User: The target is the gamma-butyrobetaine hydroxylase-like N-terminal domain-containing protein from Anatilimnocola.

Target sequence: MSADFATIPPQSVRRDHSAGVLHIAWHDGLAAAVKYPLVRVACSCARCVDEVTGKRLIDITDIDPLVIAQELQGVGSYAIRIQWSDGHNTGLYTWPQLRALSESSVA

Starting nanobody, numbered sequentially along the chain: QVQLVESGGGSVQAGGSLRLSCAASGYTSDDYYMAWFRQAPGKGDERVAVIRAGDGETNYADSVKGRFTISQDNAKNTVYLQMNSLKPEDTALYYCASWALSSPDTFQSNWGQGTQVTVSS

Modelled complex:
Amino acid sequence: MSADFATIPPQSVRRDHSAGVLHIAWHDGLAAAVKYPLVRVACSCARCVDEVTGKRLIDITDIDPLVIAQELQGVGSYAIRIQWSDGHNTGLYTWPQLRALSESSVA
Amino acid sequence: QVQLVESGGGSVQAGGSLRLSCAASGYTSDDYYMAWFRQAPGKGDERVAVIRAGDGETNYADSVKGRFTISQDNAKNTVYLQMNSLKPEDTALYYCASWALSSPDTFQSNWGQGTQVTVSS
Repeated sequence: MSADFATIPPQSVRRDHSAGVLHIAWHDGLAAAVKYPLVRVACSCARCVDEVTGKRLIDITDIDPLVIAQELQGVGSYAIRIQWSDGHNTGLYTWPQLRALSESSVA
Repeated sequence: QVQLVESGGGSVQAGGSLRLSCAASGYTSDDYYMAWFRQAPGKGDERVAVIRAGDGETNYADSVKGRFTISQDNAKNTVYLQMNSLKPEDTALYYCASWALSSPDTFQSNWGQGTQVTVSS
């Protein structure tokens, strides 16, 4: 397993349960509020993405629309982990994945 | 308020050495990462080296492995980047960053203003 040393961490990531979103802000001024189900379905762990093919194993219809992020945890130098209310605790989000999620949500 | 101040940049001939410093103030946590990034003209940002403050674990970009060393001074919350065998392609604005979870709700990073390194052929 290798880290992507070219990757920029977000400036901040904050849970907002009242709005049901994850706020992600970046050093260059990009800011996004991403609904929890959209963050959850974007998980890249081995249970959500096939390690060999890269194909997603879940889609939005598999996700509880009321899912919430219960806890953030740092993972190495390259990601955060999110513990979800549906019991999923392998929700790993690398800095590039958070950036891509942020960019797609403002479109 | 966490503040990061870089120093040690300058001009040097190819093959030379420089040591950059990043002094952190305002930290109250002992578990965080510090890293050096660089931005060369016309290129995106590149993470050069990272160190975990707690256990001293380090990682490097392939482009600098064997030439650059990240280290820390435990007494002063200062991180260093020793740059040896410098090449013209190492010319960039070098800046430091640090990040940690500040609470179960929040991840934050902090950024310095940068210090210029110029390597002449």

All structures and binding effects here are computed estimates, untested by experiment.

What does the binder mutation S109E do in the first round?

Reply: It weakens the modelled interaction. The binder's S109, in CDR3, hydrogen-bonds to the backbone of target P10 and pairs backbone to backbone with target Q11. Glutamate is longer and charged, so it probably cannot replace a small hydroxyl so close to the target's main chain. The mutant has no reliable pose, leaving its contacts unknown, and the start remains the running best.

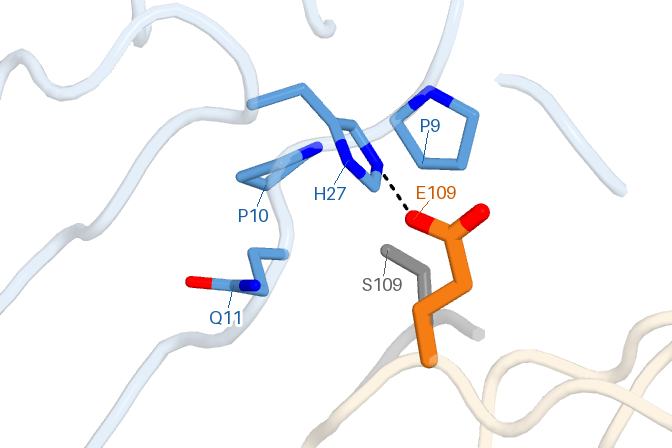
S109E beside target P9, P10, Q11 and H27, with the old side chain gray, the new one orange and target residues blue. These views use one predicted model apiece and draw its polar contacts as dashes; the text goes by what most predictions agree on, which may be fewer bonds.

User: What about V50F+P104A+D105S+F107L?

Reply: This is a far poorer predicted binder, with no dependable placement. In the running best, CDR2's V50 rests against target S77, P104 and D105 hydrogen-bond to target R15, and D105 also forms a salt bridge with it. F107 nestles among target P9, P10, V13, I80 and W95. Leucine may fill that hydrophobic pocket less well, but the mutations cannot be judged separately.

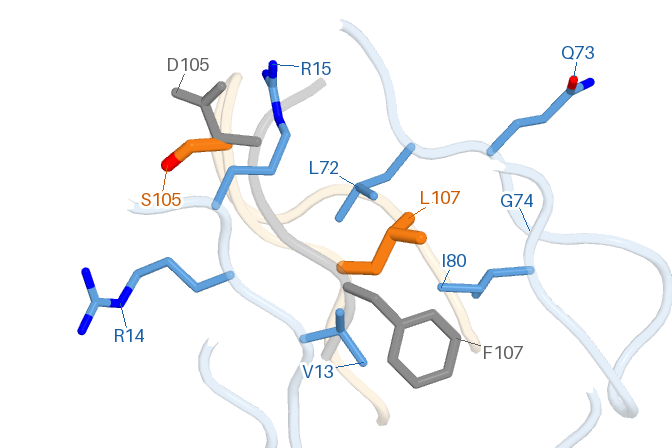
F107L and D105S, with target V13, R14, R15, L72 and I80.

User: How does Y33Q+L101F+P104H+S109R fare?

Reply: The modelled interaction gets much weaker. Binder Y33, in CDR1, lies against target G76 and S77 and hydrogen-bonds to the G76 backbone, while L101 in CDR3 leans on target L72 and Q73. Both are replaced, along with P104 and the S109 hydroxyl. Arginine could be crowded at 109, though without a trustworthy pose the cause stays open.

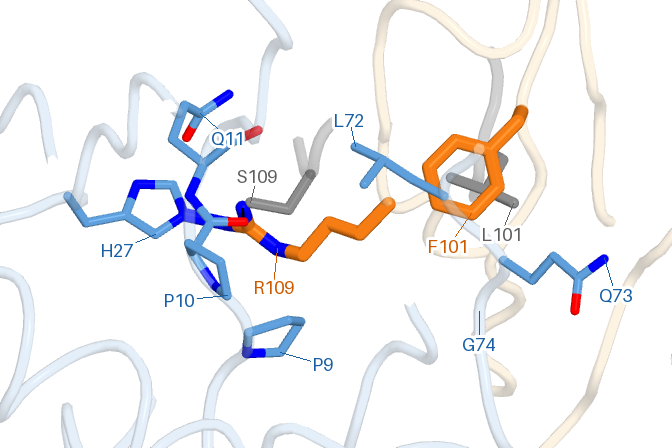
S109R and L101F, with target P10, Q11, L72 and Q73.

User: And S109I alone?

Reply: Predicted binding is much weaker, and the complex is not modelled with confidence. Isoleucine has no hydroxyl to offer the backbone of target P10, and its branching adds bulk right next to the binder's main chain, where it might disturb the pairing with target Q11.

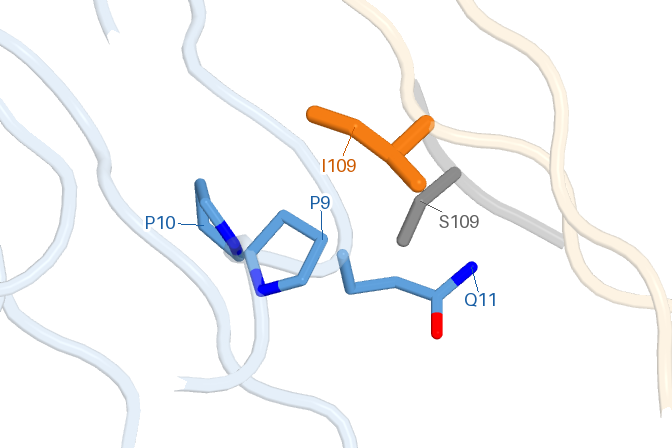
S109I, with target P9, P10 and Q11.

User: What happens with S109H?

Reply: It too makes a far poorer predicted binder. Histidine can donate a hydrogen bond, but from a rigid ring that reaches farther than serine's hydroxyl. No convincing pose emerges, which suggests that polarity alone is not enough beside target P10.

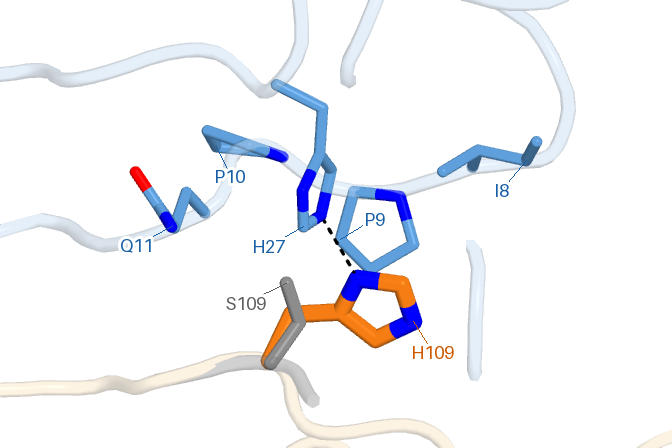
S109H, with target I8, P9, P10, Q11 and H27.

User: What does S109N do?

Reply: The modelled interaction weakens, though less than with isoleucine or histidine. Asparagine is compact and neutral, yet its amide may still extend too far to reproduce serine's bond to the target P10 backbone. Its placement is too uncertain to check that.

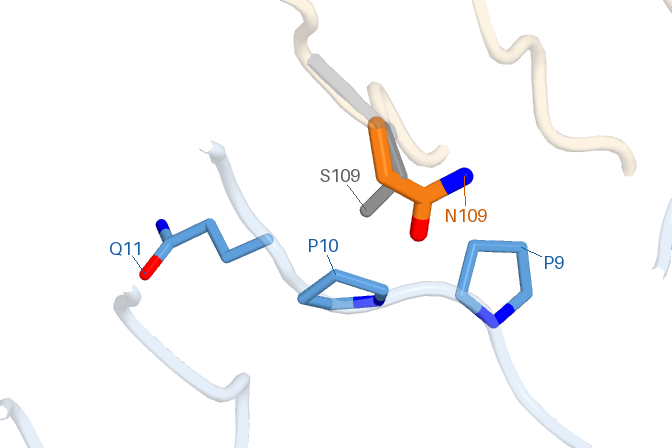
S109N, with target P9, P10 and Q11.

User: How about S109F?

Reply: Phenylalanine gives a much poorer predicted binder, again without a settled pose. Aromatic rings often stack well on proline, but this swap removes the hydroxyl that bonds to target P10 and puts a large group where the two backbones meet.

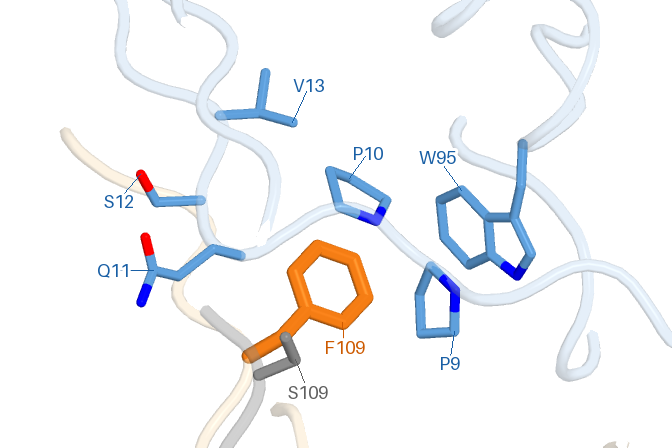
S109F, with target P9, P10, Q11, V13 and W95.

User: What comes of Y33P+V50S+T106G+F107L?

Reply: The modelled interaction is weaker, and the binding arrangement is uncertain. The set changes binder residues that cover target G76 and S77 and shrinks F107 in its pocket. It also replaces CDR3's T106, which only grazes target V13, R14 and L72, with flexible glycine. Lost packing and a looser loop are both plausible causes.

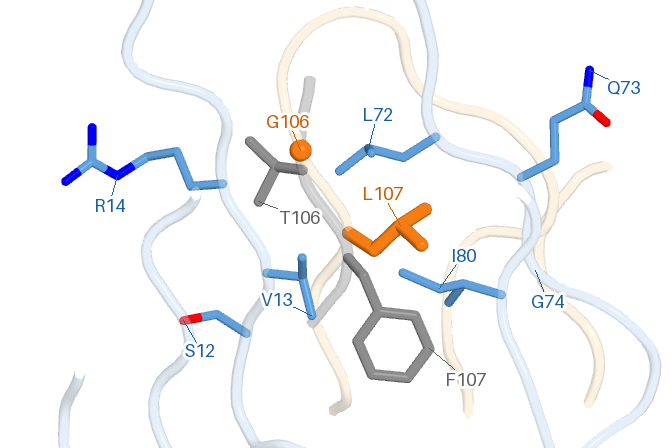
F107L and T106G, with target V13, R14, L72 and I80.

User: What does D30S change?

Reply: Predicted binding stays about the same. Neither aspartate nor serine at this CDR1 position makes lasting contact with the target, so the charge appears to matter little. The mutation is not carried forward.

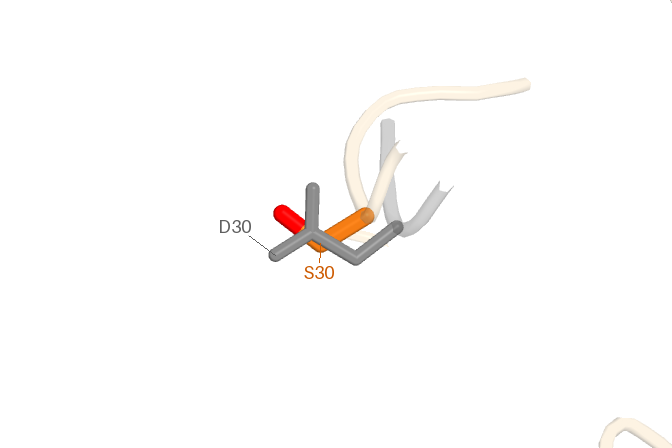
D30S, with no target residue near enough to be drawn.

User: And S109D?

Reply: The modelled interaction becomes far weaker, with no reliable pose. Aspartate is short, but its carboxylate normally cannot donate a hydrogen bond and could be repelled by the backbone carbonyl of target P10. Since the longer glutamate does less harm, size alone cannot explain the results at binder position 109.

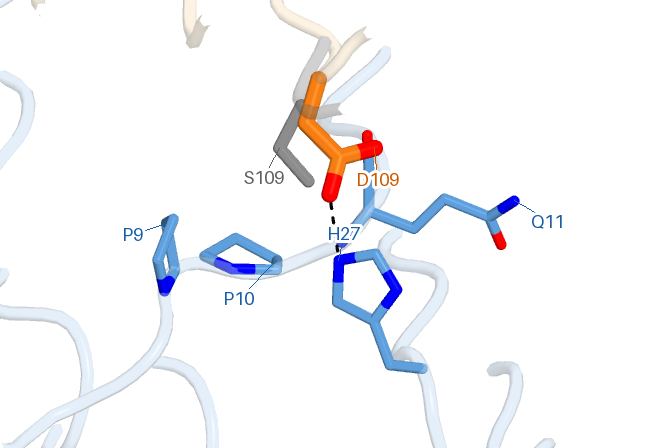
S109D, with target P9, P10, Q11 and H27.

User: What is the result of Y33N+V50Y+D105K+Q108M?

Reply: It is a far poorer predicted binder whose position on the target is unresolved. D105K turns the salt-bridge partner of target R15 into a like charge, which could repel it. But the set also alters the residues against target S77 and replaces CDR3's Q108, which just brushes target Q11 and S12, so no single mutation can be blamed.

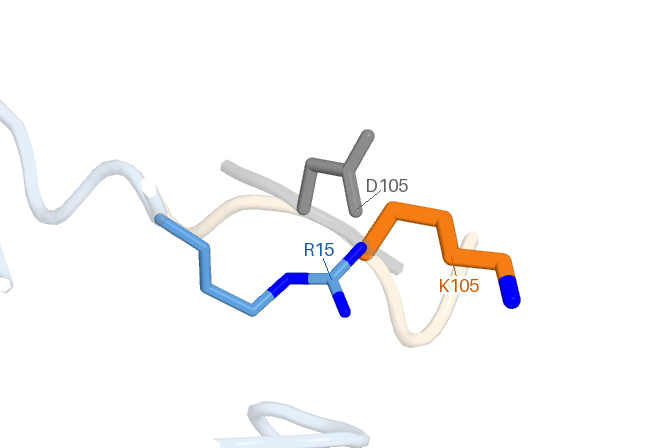
D105K, with target R15.

User: How does D105S+S109G do?

Reply: The modelled interaction gets weaker. Binder S105 and G109 keep the backbone pairings with target R15 and Q11, but the salt bridge to R15 and the hydrogen bond to P10 disappear. Binder Q108 gains a bond to the Q11 backbone, while F107 loses touch with target I80. Glycine evidently fits at 109, although this pair cannot show which loss matters more.

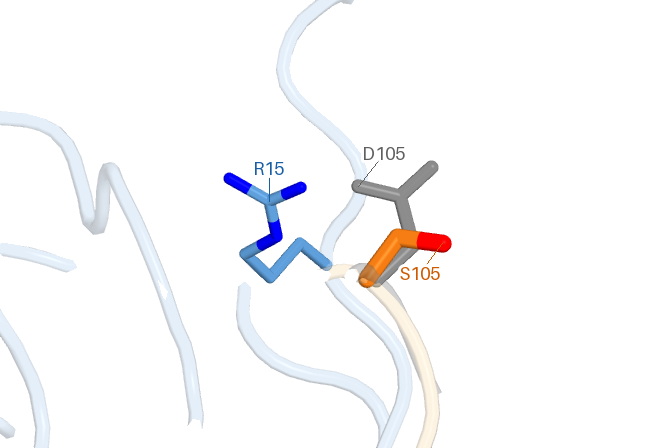
D105S, with target R15.

User: What about Y33I?

Reply: The predicted interaction is essentially unchanged, so the start is still the running best. Isoleucine only skims target G76 and S77 and lacks tyrosine's hydrogen bond to G76. In the binder's framework, R47 picks up contact with target T7 while F37 loses target P9. Tyrosine's ring and hydroxyl therefore seem dispensable.

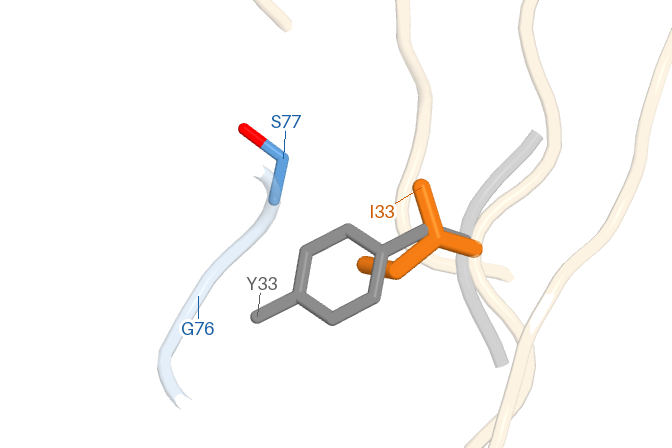
Y33I, with target G76 and S77.

User: And Y33P?

Reply: Proline makes this a much poorer predicted binder, lacking a credible pose. Because isoleucine gives up most of the same contact with target G76 and S77 harmlessly, the likelier problem is proline's constrained backbone and missing amide hydrogen, which may distort the end of CDR1. The earlier set containing Y33P loses less, so these effects do not simply add.

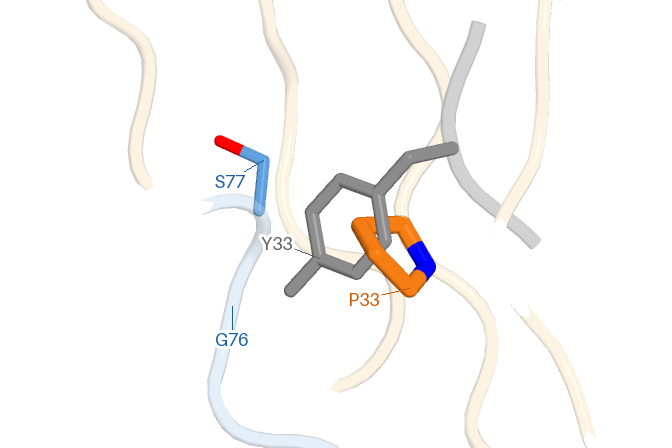
Y33P, with target G76 and S77.

User: What does Q108I do?

Reply: It strengthens the modelled interaction and becomes the running best. Isoleucine, like glutamine, makes only glancing contact with target Q11 and S12. Binder F37 and R47 gain packing against target T7, while F37 loses target P9 and binder D45 loses target I8. These shifts do not clearly explain the gain. One possibility is that a beta-branched residue steadies the extended CDR3 backbone between F107 and S109, both of which pair with the target's strand.

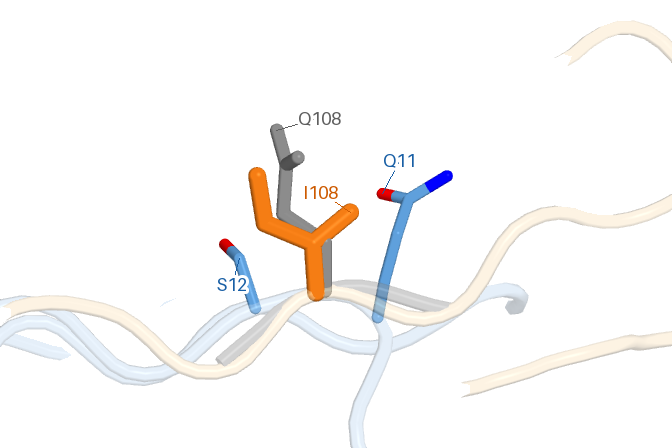
Q108I, with target Q11 and S12.

User: What happens when P104K+T106N is added to that design?

Reply: The result is a better predicted binder, and both mutations join Q108I in the running best. Binder P104 has backbone hydrogen bonds to target R15 and L72, whereas lysine only brushes that area. N106, unlike the loosely placed threonine, packs against target R14 and hydrogen-bonds to the R15 backbone.

Binder D105 also gains a backbone bond to R15, F37 moves from target T7 back to P9, and framework W111 loses target I8. The asparagine's new grip is a plausible source of the gain, but neither mutation is tested alone.

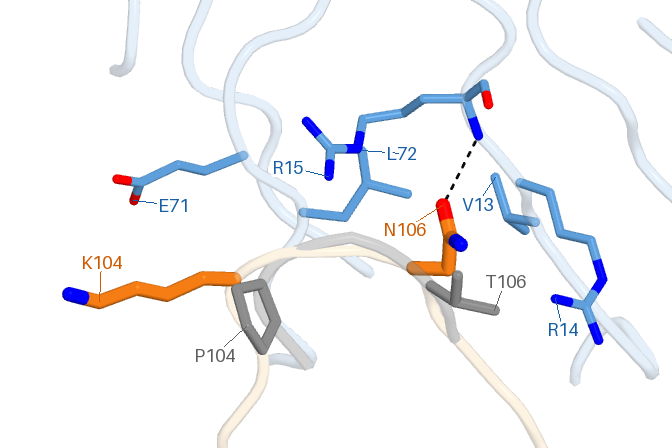
P104K and T106N, with target V13, R14, R15, E71 and L72.

User: How does M34V+A53S+A100G+D105S compare with the running best?

Reply: The modelled interaction gets stronger, and the whole set is kept. Binder positions 34 in CDR1 and 53 in CDR2 have no persistent target contact before or after, and G100 in CDR3 comes only lightly against target G74. S105 gives up the salt bridge to target R15 but retains a backbone hydrogen bond to it, and binder F37 loses target P9.

The contacts do not account for the improvement, which might come from how the loops are supported. D105S also appears in two sets that weaken predicted binding, so it cannot take the credit, but the salt bridge is not essential in this design.

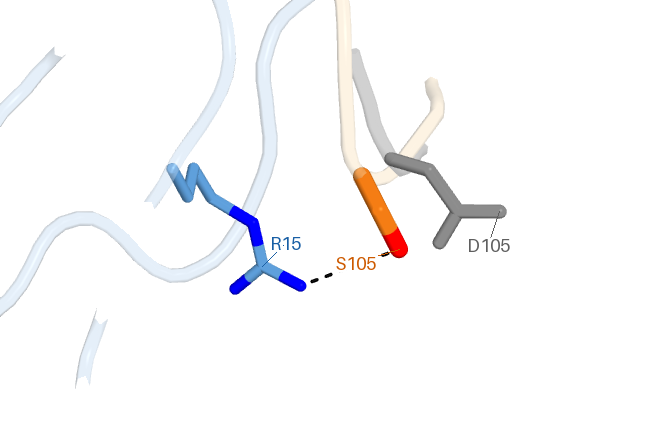
D105S, with target R15.

User: Which design is best overall?

Reply: The one carrying M34V+A53S+A100G+P104K+D105S+T106N+Q108I. It is a far better predicted binder than the start, and its interface is modelled with confidence.

Final sequence: QVQLVESGGGSVQAGGSLRLSCAASGYTSDDYYVAWFRQAPGKGDERVAVIRSGDGETNYADSVKGRFTISQDNAKNTVYLQMNSLKPEDTALYYCASWGLSSKSNFISNWGQGTQVTVSS

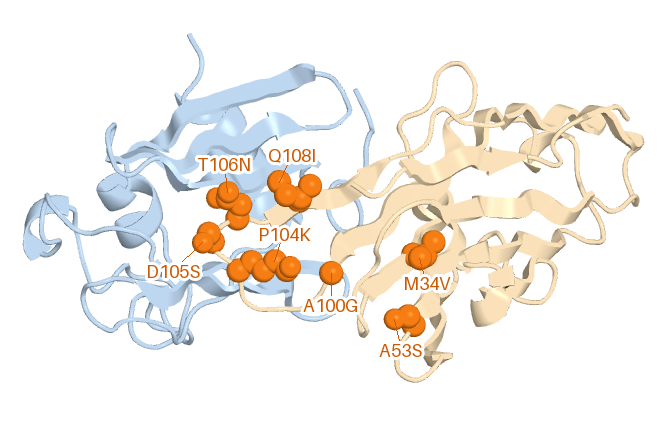
The whole final complex, with the target pale blue, the binder pale orange and side chains that differ from the start shown as orange spheres.

User: So what does this target want from a binder?

Reply: The predictions favor a CDR3 that lies along the target strand from Q11 to R15, held by backbone hydrogen bonds from binder positions 105, 107 and 109. Serine is the preferred residue at 109, where its small hydroxyl can reach the target's main chain. Every replacement tried alone weakens the modelled interaction, whether acidic, polar or hydrophobic.

F107 supplies the hydrophobic anchor among target P9, P10, V13, G74, I80 and W95. An aromatic ring seems well suited there, although leucine is only tried alongside other mutations. Beside it, the predictions favor isoleucine at 108, against target S12, and asparagine at 106, against target R14 and R15, the latter in combination with K104. Position 105 can be a neutral serine.

Around this core, binder W99 covers target P9 and S77, and L101 meets target G74. In the framework, F37 packs on target I8, W111 on P9 and H27, and R47 on T7 while hydrogen-bonding to S77. None of these is varied alone, so their value is inferred from contacts. Binder position 33 accepts tyrosine or isoleucine near target G76 and S77.

The predictions argue most clearly against proline at 33 and anything larger than serine at 109, and more tentatively against shrinking F107 or placing a positive charge at 105, opposite target R15.